The target is a putative amidoligase enzyme from Eubacteriales, or possibly one domain of it: MAIGIQDQYFGTEIEMTGITRQRAAEKVAELFGTRAVCDGGYYGIWSVTDQEGKKWKFMYDGSIYTERRERGRMVPAGREYSTEMVSPKLSYGEMGKLQEVVRCLRHHGAKVNASCG

The starting binder is a nanobody, numbered sequentially along its chain: EVQLVESGGGQVETGGSLRLSCQASGSIDDFHSLAWFRQRPGKEREFVATILGETGFTTYGSSVKGRFTISRDNAKSTVYLQMNSLKPEDTAVYYCYAYRDGTYSWGQGTQVTVSS

In silico complex, binder last:
């Protein structure tokens, strides 16, 4: 059986700074009408359930150069501004959902750099 | 803060149709999320349908896909839920949800009752 693009799945990891990990999770939760939950671990992984029950995770990533906005400029910031968003398994028909999540994060100050895995 | 008022609920027989409306107190042109949720008797609030952002990405809960359609009329600041082929398990309070720029609102809900 041939598998078309609509039958395939992907996950993505999006590195970001400019917004704290908690605030990023909270804004995505508000986009979905759900809530953000922190696991309470040392780095504090924030999880957000989307409308289909899939989990979006916001994790610390020590490789990210952290920045925050100050008077219209990006300046160095603390580790709370280091975020890797890990999407759930998504179909290609869900690309629009991913785009809207990224747009939401950018609107709230995220400086975003994406990679697909 | 935008206010949301649902209408169009009521009683209908199995197989019937209803159209729910959600009137916003202001423009909905720039909302990032417009959605319907429902709470069935004895259950937690669950997702029904959404329109996300400018892409207009829509998705539906698995139990309503193919039967329900969400739409919007920006000129009237209104979100709709067209509900067809209604079943007794669709009996619930239906809530409108809207999200914009870190601000969100829930409507007060409208009752839908589907009789056998």
């Amino acid at each position: 059986m041939a598998i078309g693009i609509q039958d395939q799945y992907f996950g993505t990891e999006i590195e970001m700074t400019g917004i704290t990990r908690q605030r990023a999770a909270e804004k995505v939760a508000e986009l979905f009408g759900t809530r953000a939950v922190c696991d309470g671990g040392y780095y504090g992984i924030w999880s957000v359930t989307d409308q289909e029950g899939k989990k979006w995770k916001f994790m610390y990533d020590g490789s990210i150069y952290t920045e925050r906005r100050e008077r219209g400029r990006m300046v160095p910031a603390g580790r709370e501004y280091s975020t890797e968003m890990v999407s759930p398994k998504l179909s290609y028909g869900e690309m629009g959902k991913l785009q809207e999540v990224v747009r939401c994060l950018r609107h709230h100050g995220a400086k975003v750099n994406a990679s697909c895995g | 803060e935008v206010q949301l008022v649902e209408s169009g609920g009521g009683q209908v027989e199995t197989g019937g149709s209803l159209r729910l409306s959600c009137q916003a107190s202001g423009s909905i042109d720039d909302f990032h999320s417009l959605a319907w949720f429902r709470q069935r008797p004895g259950k937690e609030r669950e997702f029904v349908a959404t329109i996300l952002g400018e892409t207009g990405f829509t998705t539906y809960g698995s139990s309503v896909k193919g039967r329900f359609t969400i739409s919007r009329d920006n000129a009237k600041s209104t979100v709709y839920l067209q509900m067809n082929s209604l079943k007794p398990e669709d009996t619930a309070v239906y809530y409108c949800y809207a999200y914009r720029d870190g601000t969100y609102s829930w409507g007060q809900g409208t009752q839908v009752t589907v009789s056998s």

All structures and shifts in binding described here are computed, not measured.

Round 1 makes the change Y97A in the binder's CDR3. Tyr97 hydrogen-bonds to the backbone of target Glu30 and rests against Gly33. Predicted affinity falls sharply, and the starting design remains the parent. The variant has no reliable binding position, probably because alanine can neither reach the backbone nor cover the surface at Gly33.

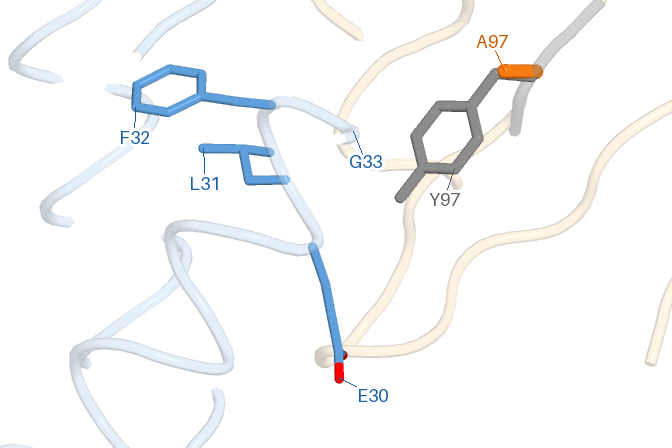
Y97A laid onto the parent's pose, with the old side chain gray, the new one orange, and target Glu30, Leu31, Phe32 and Gly33 blue. The close-ups each come from a single predicted structure, whose polar contacts are dashed; the discussion ignores those that don't recur across predictions.

Round 2 tests S33T in CDR1, where Ser33 lies against target Leu31 and hydrogen-bonds to its backbone. Under this variant, interaction with the target is predicted to be disfavoured, and serine stays. No dependable pose emerges. Threonine keeps the hydroxyl, so its extra methyl group may crowd the site or turn the hydroxyl away.

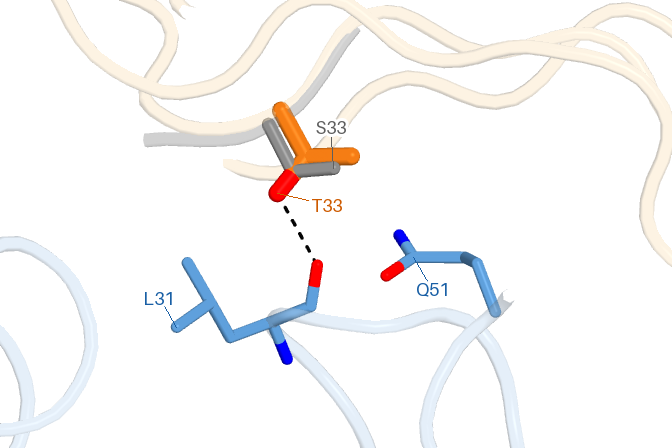
S33T beside target Leu31 and Gln51.

Round 3 brings T103G to CDR3, at a residue with no lasting target contact. This change favours predicted binding, and the variant becomes the parent. Gly103 makes no steady contact either, and binder Thr50 stops packing against target Gln51. The contacts do not explain the gain, although glycine may let the loop bend more comfortably.

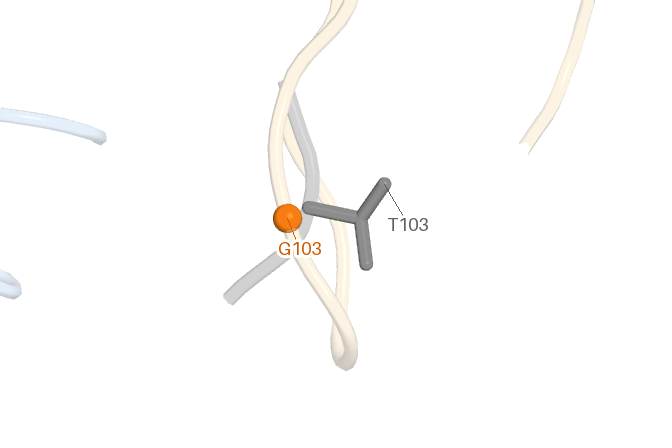
T103G, with no target residue near enough to be drawn.

Round 4 combines L52S in CDR2 with Y99D and Y104M in CDR3. Leu52 packs against target Leu31, Lys97 and Glu100. Tyr99 hydrogen-bonds to target Glu30 and His108 and lies against Glu30, Leu31 and Cys104, while Tyr104 leans on Glu30. The variant is modelled as a much weaker binder than the parent and is dropped. Its placement is uncertain. It loses considerable nonpolar surface and puts an acid near Glu30, but this round cannot apportion the blame.

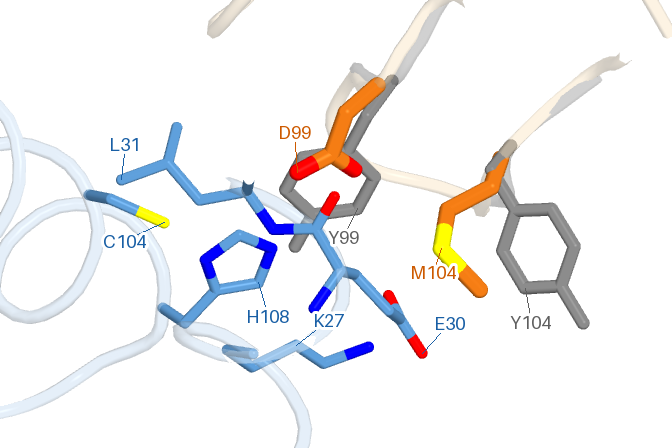
Y99D and Y104M laid onto the parent's pose, near target Lys27, Glu30, Leu31, Cys104 and His108.

Round 5 tries Y97F, removing only the hydroxyl from the binder tyrosine that bonds to the target's Glu30 backbone and covers Gly33. Computed affinity drops steeply, so tyrosine is retained. As with alanine, no convincing pose is found. A ring alone seems insufficient, which points to the backbone hydrogen bond as an anchor.

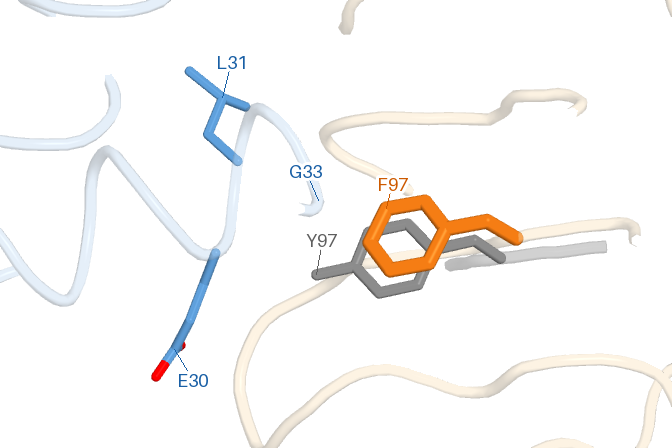
Y97F beside target Glu30, Leu31 and Gly33.

Round 6 alters CDR2 with G53L, T55Y and F57E. Gly53 grazes target Glu100, Thr55 packs against that glutamate and makes hydrogen bonds with it, one involving backbone, and Phe57 lies across target Glu94, Gly96 and Lys97. With these changes, the interaction is expected to be disfavoured, and the parent stands. The binder adopts a different pose: Leu53 has no steady partner, Tyr55 brushes target Arg103, and Glu57 brushes Arg103 and Arg106. These glancing contacts seem a poor exchange for the original fit.

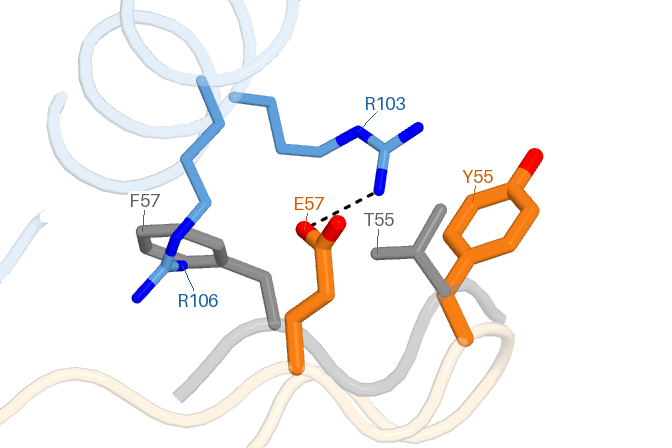
F57E and T55Y near target Arg103 and Arg106, with the old binder laid onto the new pose.

Round 7 introduces H32R in CDR1, where His32 packs against target His107. The change favours binding in the prediction and is carried forward. Arg32 lies against target Glu100 and Arg103, forming a salt bridge with the first while approaching the like charge of the second. Binder Thr50, Phe57 and Thr59 gain packing against target Gln51, Gly93 and Glu52, respectively. Meanwhile, binder Glu54 and Thr55 lose backbone hydrogen bonds with Glu100, and Glu54 loses its salt bridge to Arg103. Arginine's reach and polar tip plausibly suit this helix, though so much shifts that no single contact can take the credit.

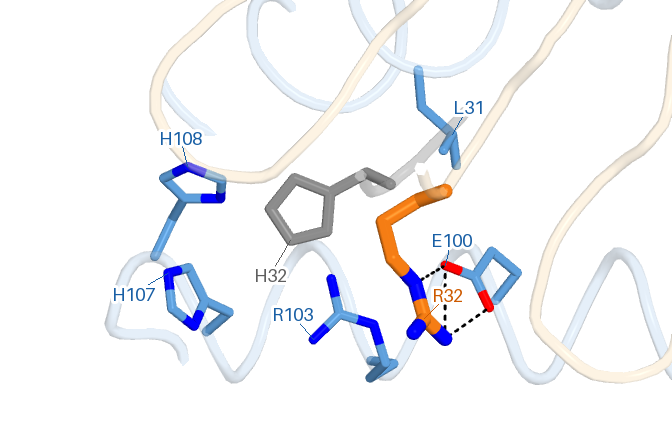
H32R among target Leu31, Glu100, Arg103, His107 and His108.

Round 8 examines Y104D, at the CDR3 tyrosine that leans on target Glu30. Built from the new parent, this variant is predicted to be by far the weaker binder and is discarded. It finds no trustworthy pose. Aspartate probably costs twice, removing the ring's packing surface and placing negative charge beside a glutamate.

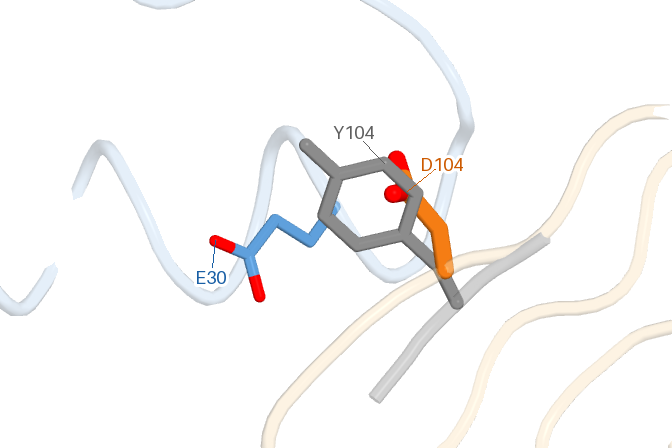
Y104D laid onto the parent's pose, beside target Glu30.

Round 9 makes E54A in CDR2, where Glu54 now only skims target Glu100. Predicted affinity is essentially flat, and the parent is kept. Ala54 has no steady contact, while binder Thr50 gains a hydrogen bond to target Gln51. The glutamate side chain appears to contribute little in this parent.

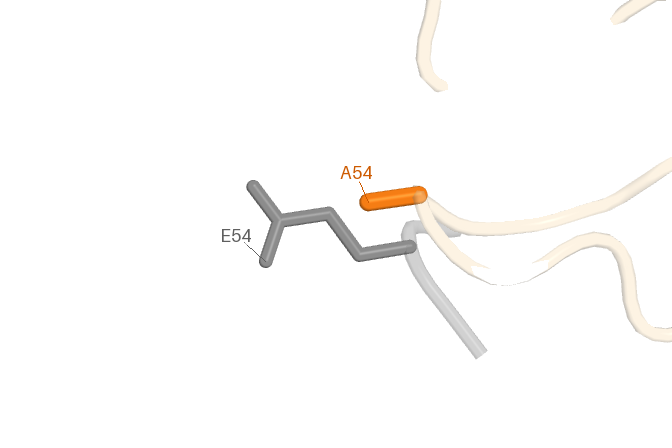
E54A, with no target residue close enough to appear.

Round 10 tests T50N, at a CDR2 residue that packs against target Gln51. Under this variant, the modelled interaction is disfavoured, so threonine stays. Asn50 hardly reaches Gln51. Binder Arg32 also leaves target Glu100 for Cys104 and His107, and Phe57 gains packing on target Gly96. Threonine's compact, branched shape probably fits against Gln51 better than an amide does.

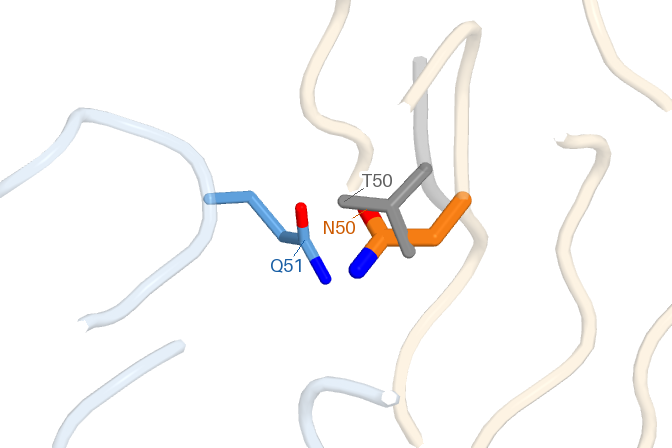
T50N beside target Gln51.

Round 11 joins L52F, E54M and F57S in CDR2. Leu52 sits against target Leu31, Lys97 and Glu100, Glu54 skims Glu100, and Phe57 covers target Gly93, Glu94 and Lys97. Together, the changes disfavour predicted binding and are not kept. Phe52 retains leucine's partners and adds target Phe32. Met54 packs against Glu100 and Arg103, with a backbone hydrogen bond to Glu100. Ser57, however, only brushes Gly96 and Lys97, and binder Arg32 loses its salt bridge. Losing the ring at 57 may outweigh the added contacts, but its effect is not isolated.

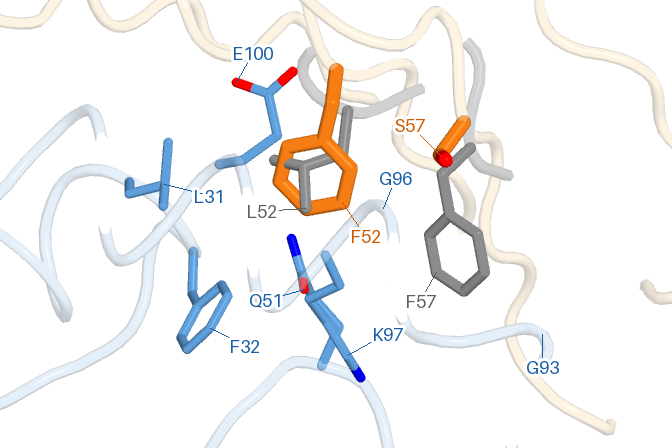
L52F and F57S among target Leu31, Phe32, Gln51, Gly93, Gly96, Lys97 and Glu100.

Round 12 tries G53F, at the CDR2 glycine that grazes target Glu100. Compared with the parent, the variant is expected to be a far weaker binder, and glycine remains. The complex cannot be placed with confidence. There may be no room for a large side chain here, or the loop may need a backbone shape that glycine adopts most easily.

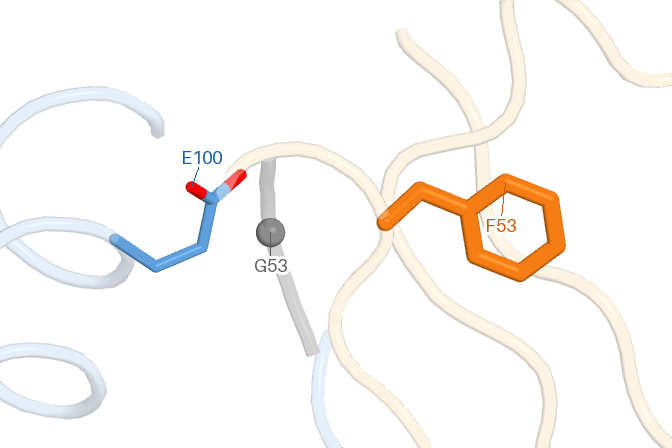
G53F laid onto the parent's pose, beside target Glu100.

Round 13 takes Y99D alone. In this parent, binder Tyr99 packs against target Glu30 and Leu31. Computed affinity goes sharply down, and the change is rejected. No reliable pose is obtained. A likely cause is the new carboxylate, which would face acidic Glu30 and nonpolar Leu31, neither a good partner for it.

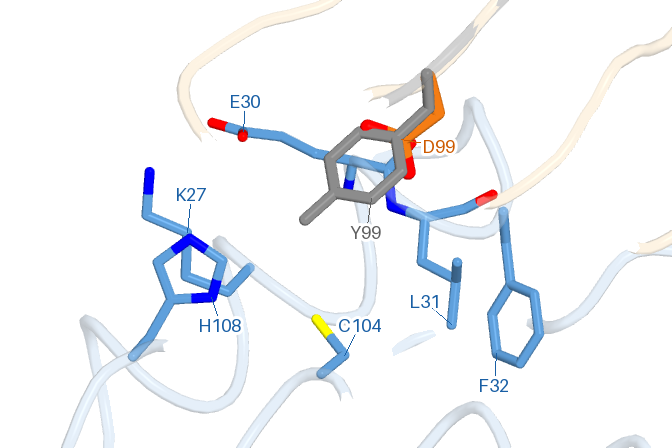
Y99D laid onto the parent's pose, among target Lys27, Glu30, Leu31, Phe32, Cys104 and His108.

Round 14 makes R32Y, replacing the CDR1 arginine that lies against target Glu100 and Arg103 and pairs with the former's charge. Under this variant, interaction is predicted to be disfavoured, and arginine is retained. Tyr32 packs against target Cys104, His107 and His108. Binder Thr55 and Tyr99 gain hydrogen bonds, but Thr50 and Thr59 lose packing, and Asp101 loses a salt bridge to target Arg103. Since both histidine and tyrosine trail arginine, the site seems to prefer a flexible, positively charged chain to a ring.

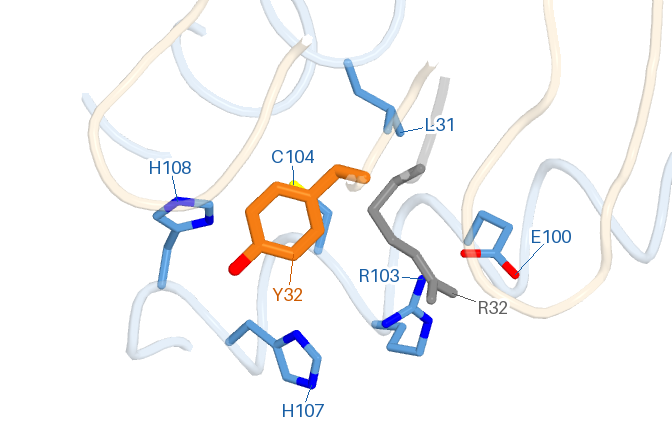
R32Y among target Leu31, Glu100, Arg103, Cys104, His107 and His108.

Round 15 introduces T59L in CDR2, where Thr59 rests against target Glu52. The change has a roughly neutral influence on predicted binding, and the parent stands. Leu59 lightly touches target Gln51, Glu52 and Lys97. These polar neighbours apparently tolerate a nonpolar side chain without rewarding it.

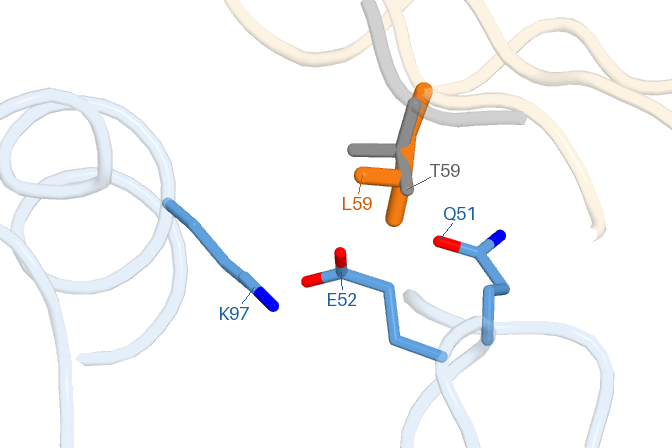
T59L near target Gln51, Glu52 and Lys97.

Round 16 combines T50V and G53Y in CDR2 with D101E in CDR3. Thr50 packs against target Gln51, Gly53 grazes Glu100, and Asp101 forms a salt bridge with target Arg103 while lying against His107. This variant is modelled as much weaker than the parent and is set aside. Its binding position is unresolved. The ring at 53 is a natural suspect after G53F, leaving the individual effects of the other changes unknown.

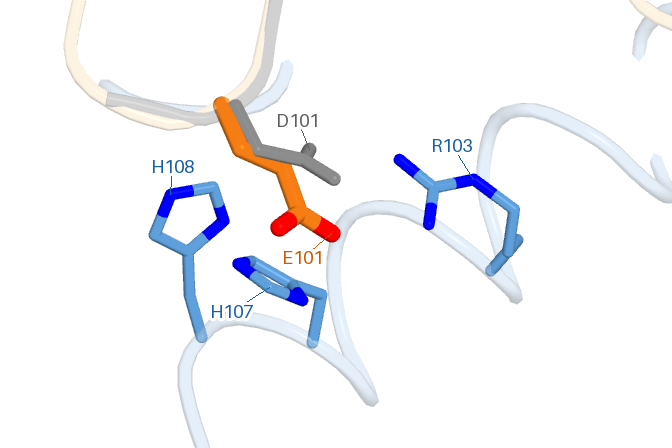
D101E laid onto the parent's pose, near target Arg103, His107 and His108.

Round 17 isolates Y104M, at the binder tyrosine that packs against target Glu30. Predicted affinity goes down, and tyrosine stays. Met104 makes only faint contact with Glu30, while binder Arg32 moves from target Glu100 to Cys104 and His107. The loss is milder than with aspartate, suggesting that the ring's broad face helps and that a negative charge adds a further penalty.

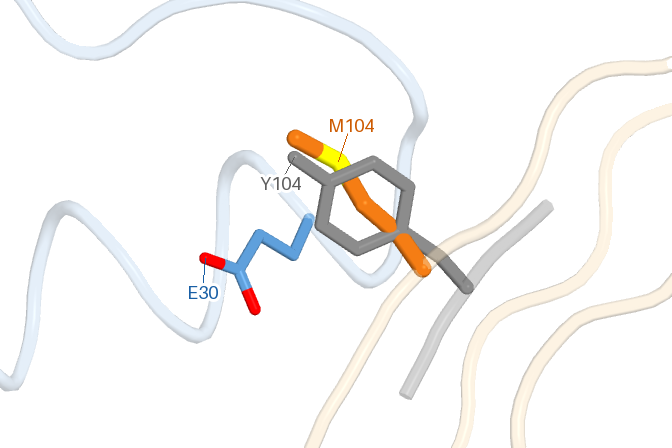
Y104M beside target Glu30.

Round 18 brings together F57Y in CDR2 and Y99A and G102D in CDR3. Phe57 covers target Gly93, Glu94 and Lys97, Tyr99 packs against Glu30 and Leu31, and Gly102 just reaches target His108. Under this variant, the predicted interaction is favoured, and all three changes are kept. Tyr57 packs against Glu94, Gly96 and Lys97 and adds a hydrogen bond to target Glu52. Ala99 merely brushes Glu30, and Asp102 has no steady partner. Binder Arg32 gives up its salt bridge to lie against target Cys104 and His107, hydrogen-bonding to the latter.

The new bond from Tyr57 is a plausible source of the gain, but no variant tests it alone. The tolerance of Ala99 here suggests that Y99D suffered more from its charge than from the missing ring.

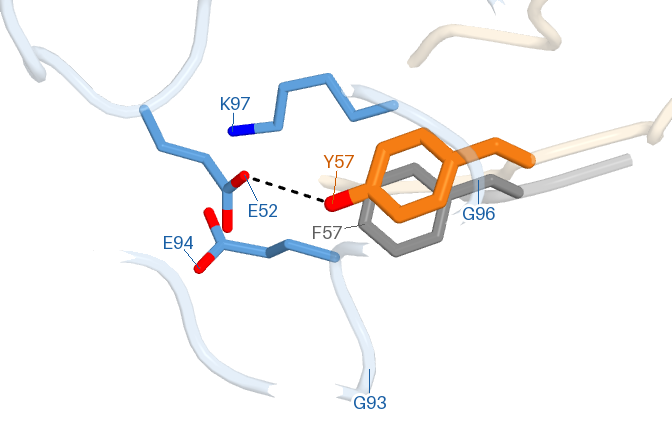
F57Y among target Glu52, Gly93, Glu94, Gly96 and Lys97.

The best design carries H32R, F57Y, Y99A, G102D and T103G. It has a confidently modelled interface and is predicted to bind far better than the starting nanobody: EVQLVESGGGQVETGGSLRLSCQASGSIDDFRSLAWFRQRPGKEREFVATILGETGYTTYGSSVKGRFTISRDNAKSTVYLQMNSLKPEDTAVYYCYAARDDGYSWGQGTQVTVSS

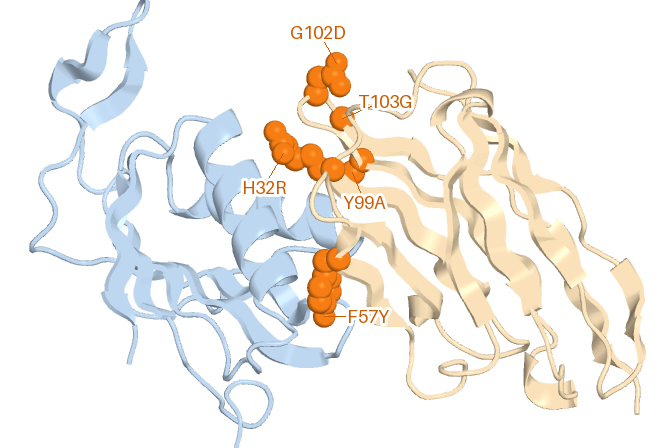
The whole final complex, with the target pale blue, the binder pale orange, and side chains that differ from the start as orange spheres.

The predictions favour a binder that holds closely to the target's Glu30 to Gly33 stretch. Binder Tyr97 and Ser33 hydrogen-bond to the backbone there, and even conservative replacements fare poorly. Tyr104 supplies a ring against Glu30, while framework Phe37 and Phe47 rest against target Gly33 and Gln51.

Along the target helix running from Gly96 to His108, the predictions favour arginine at binder position 32, although its partners vary and its salt bridge appears dispensable. The best design also keeps nonpolar Leu52 against target Leu31, Lys97 and Glu100, Thr55 hydrogen-bonded to Glu100, and Asp101 against the two histidines, though none of these was changed alone. An aromatic ring at 57 appears to suit the surface around target Gly96, with tyrosine also reaching Glu52. Threonine is preferred to asparagine at 50, and glycine to threonine at 103, while positions 54 and 59 allow some latitude.

The changes to avoid, according to these predictions, are aspartate at binder positions 99 or 104 near target Glu30, bulk at 53, branching at 33, and loss of the hydroxyl at 97.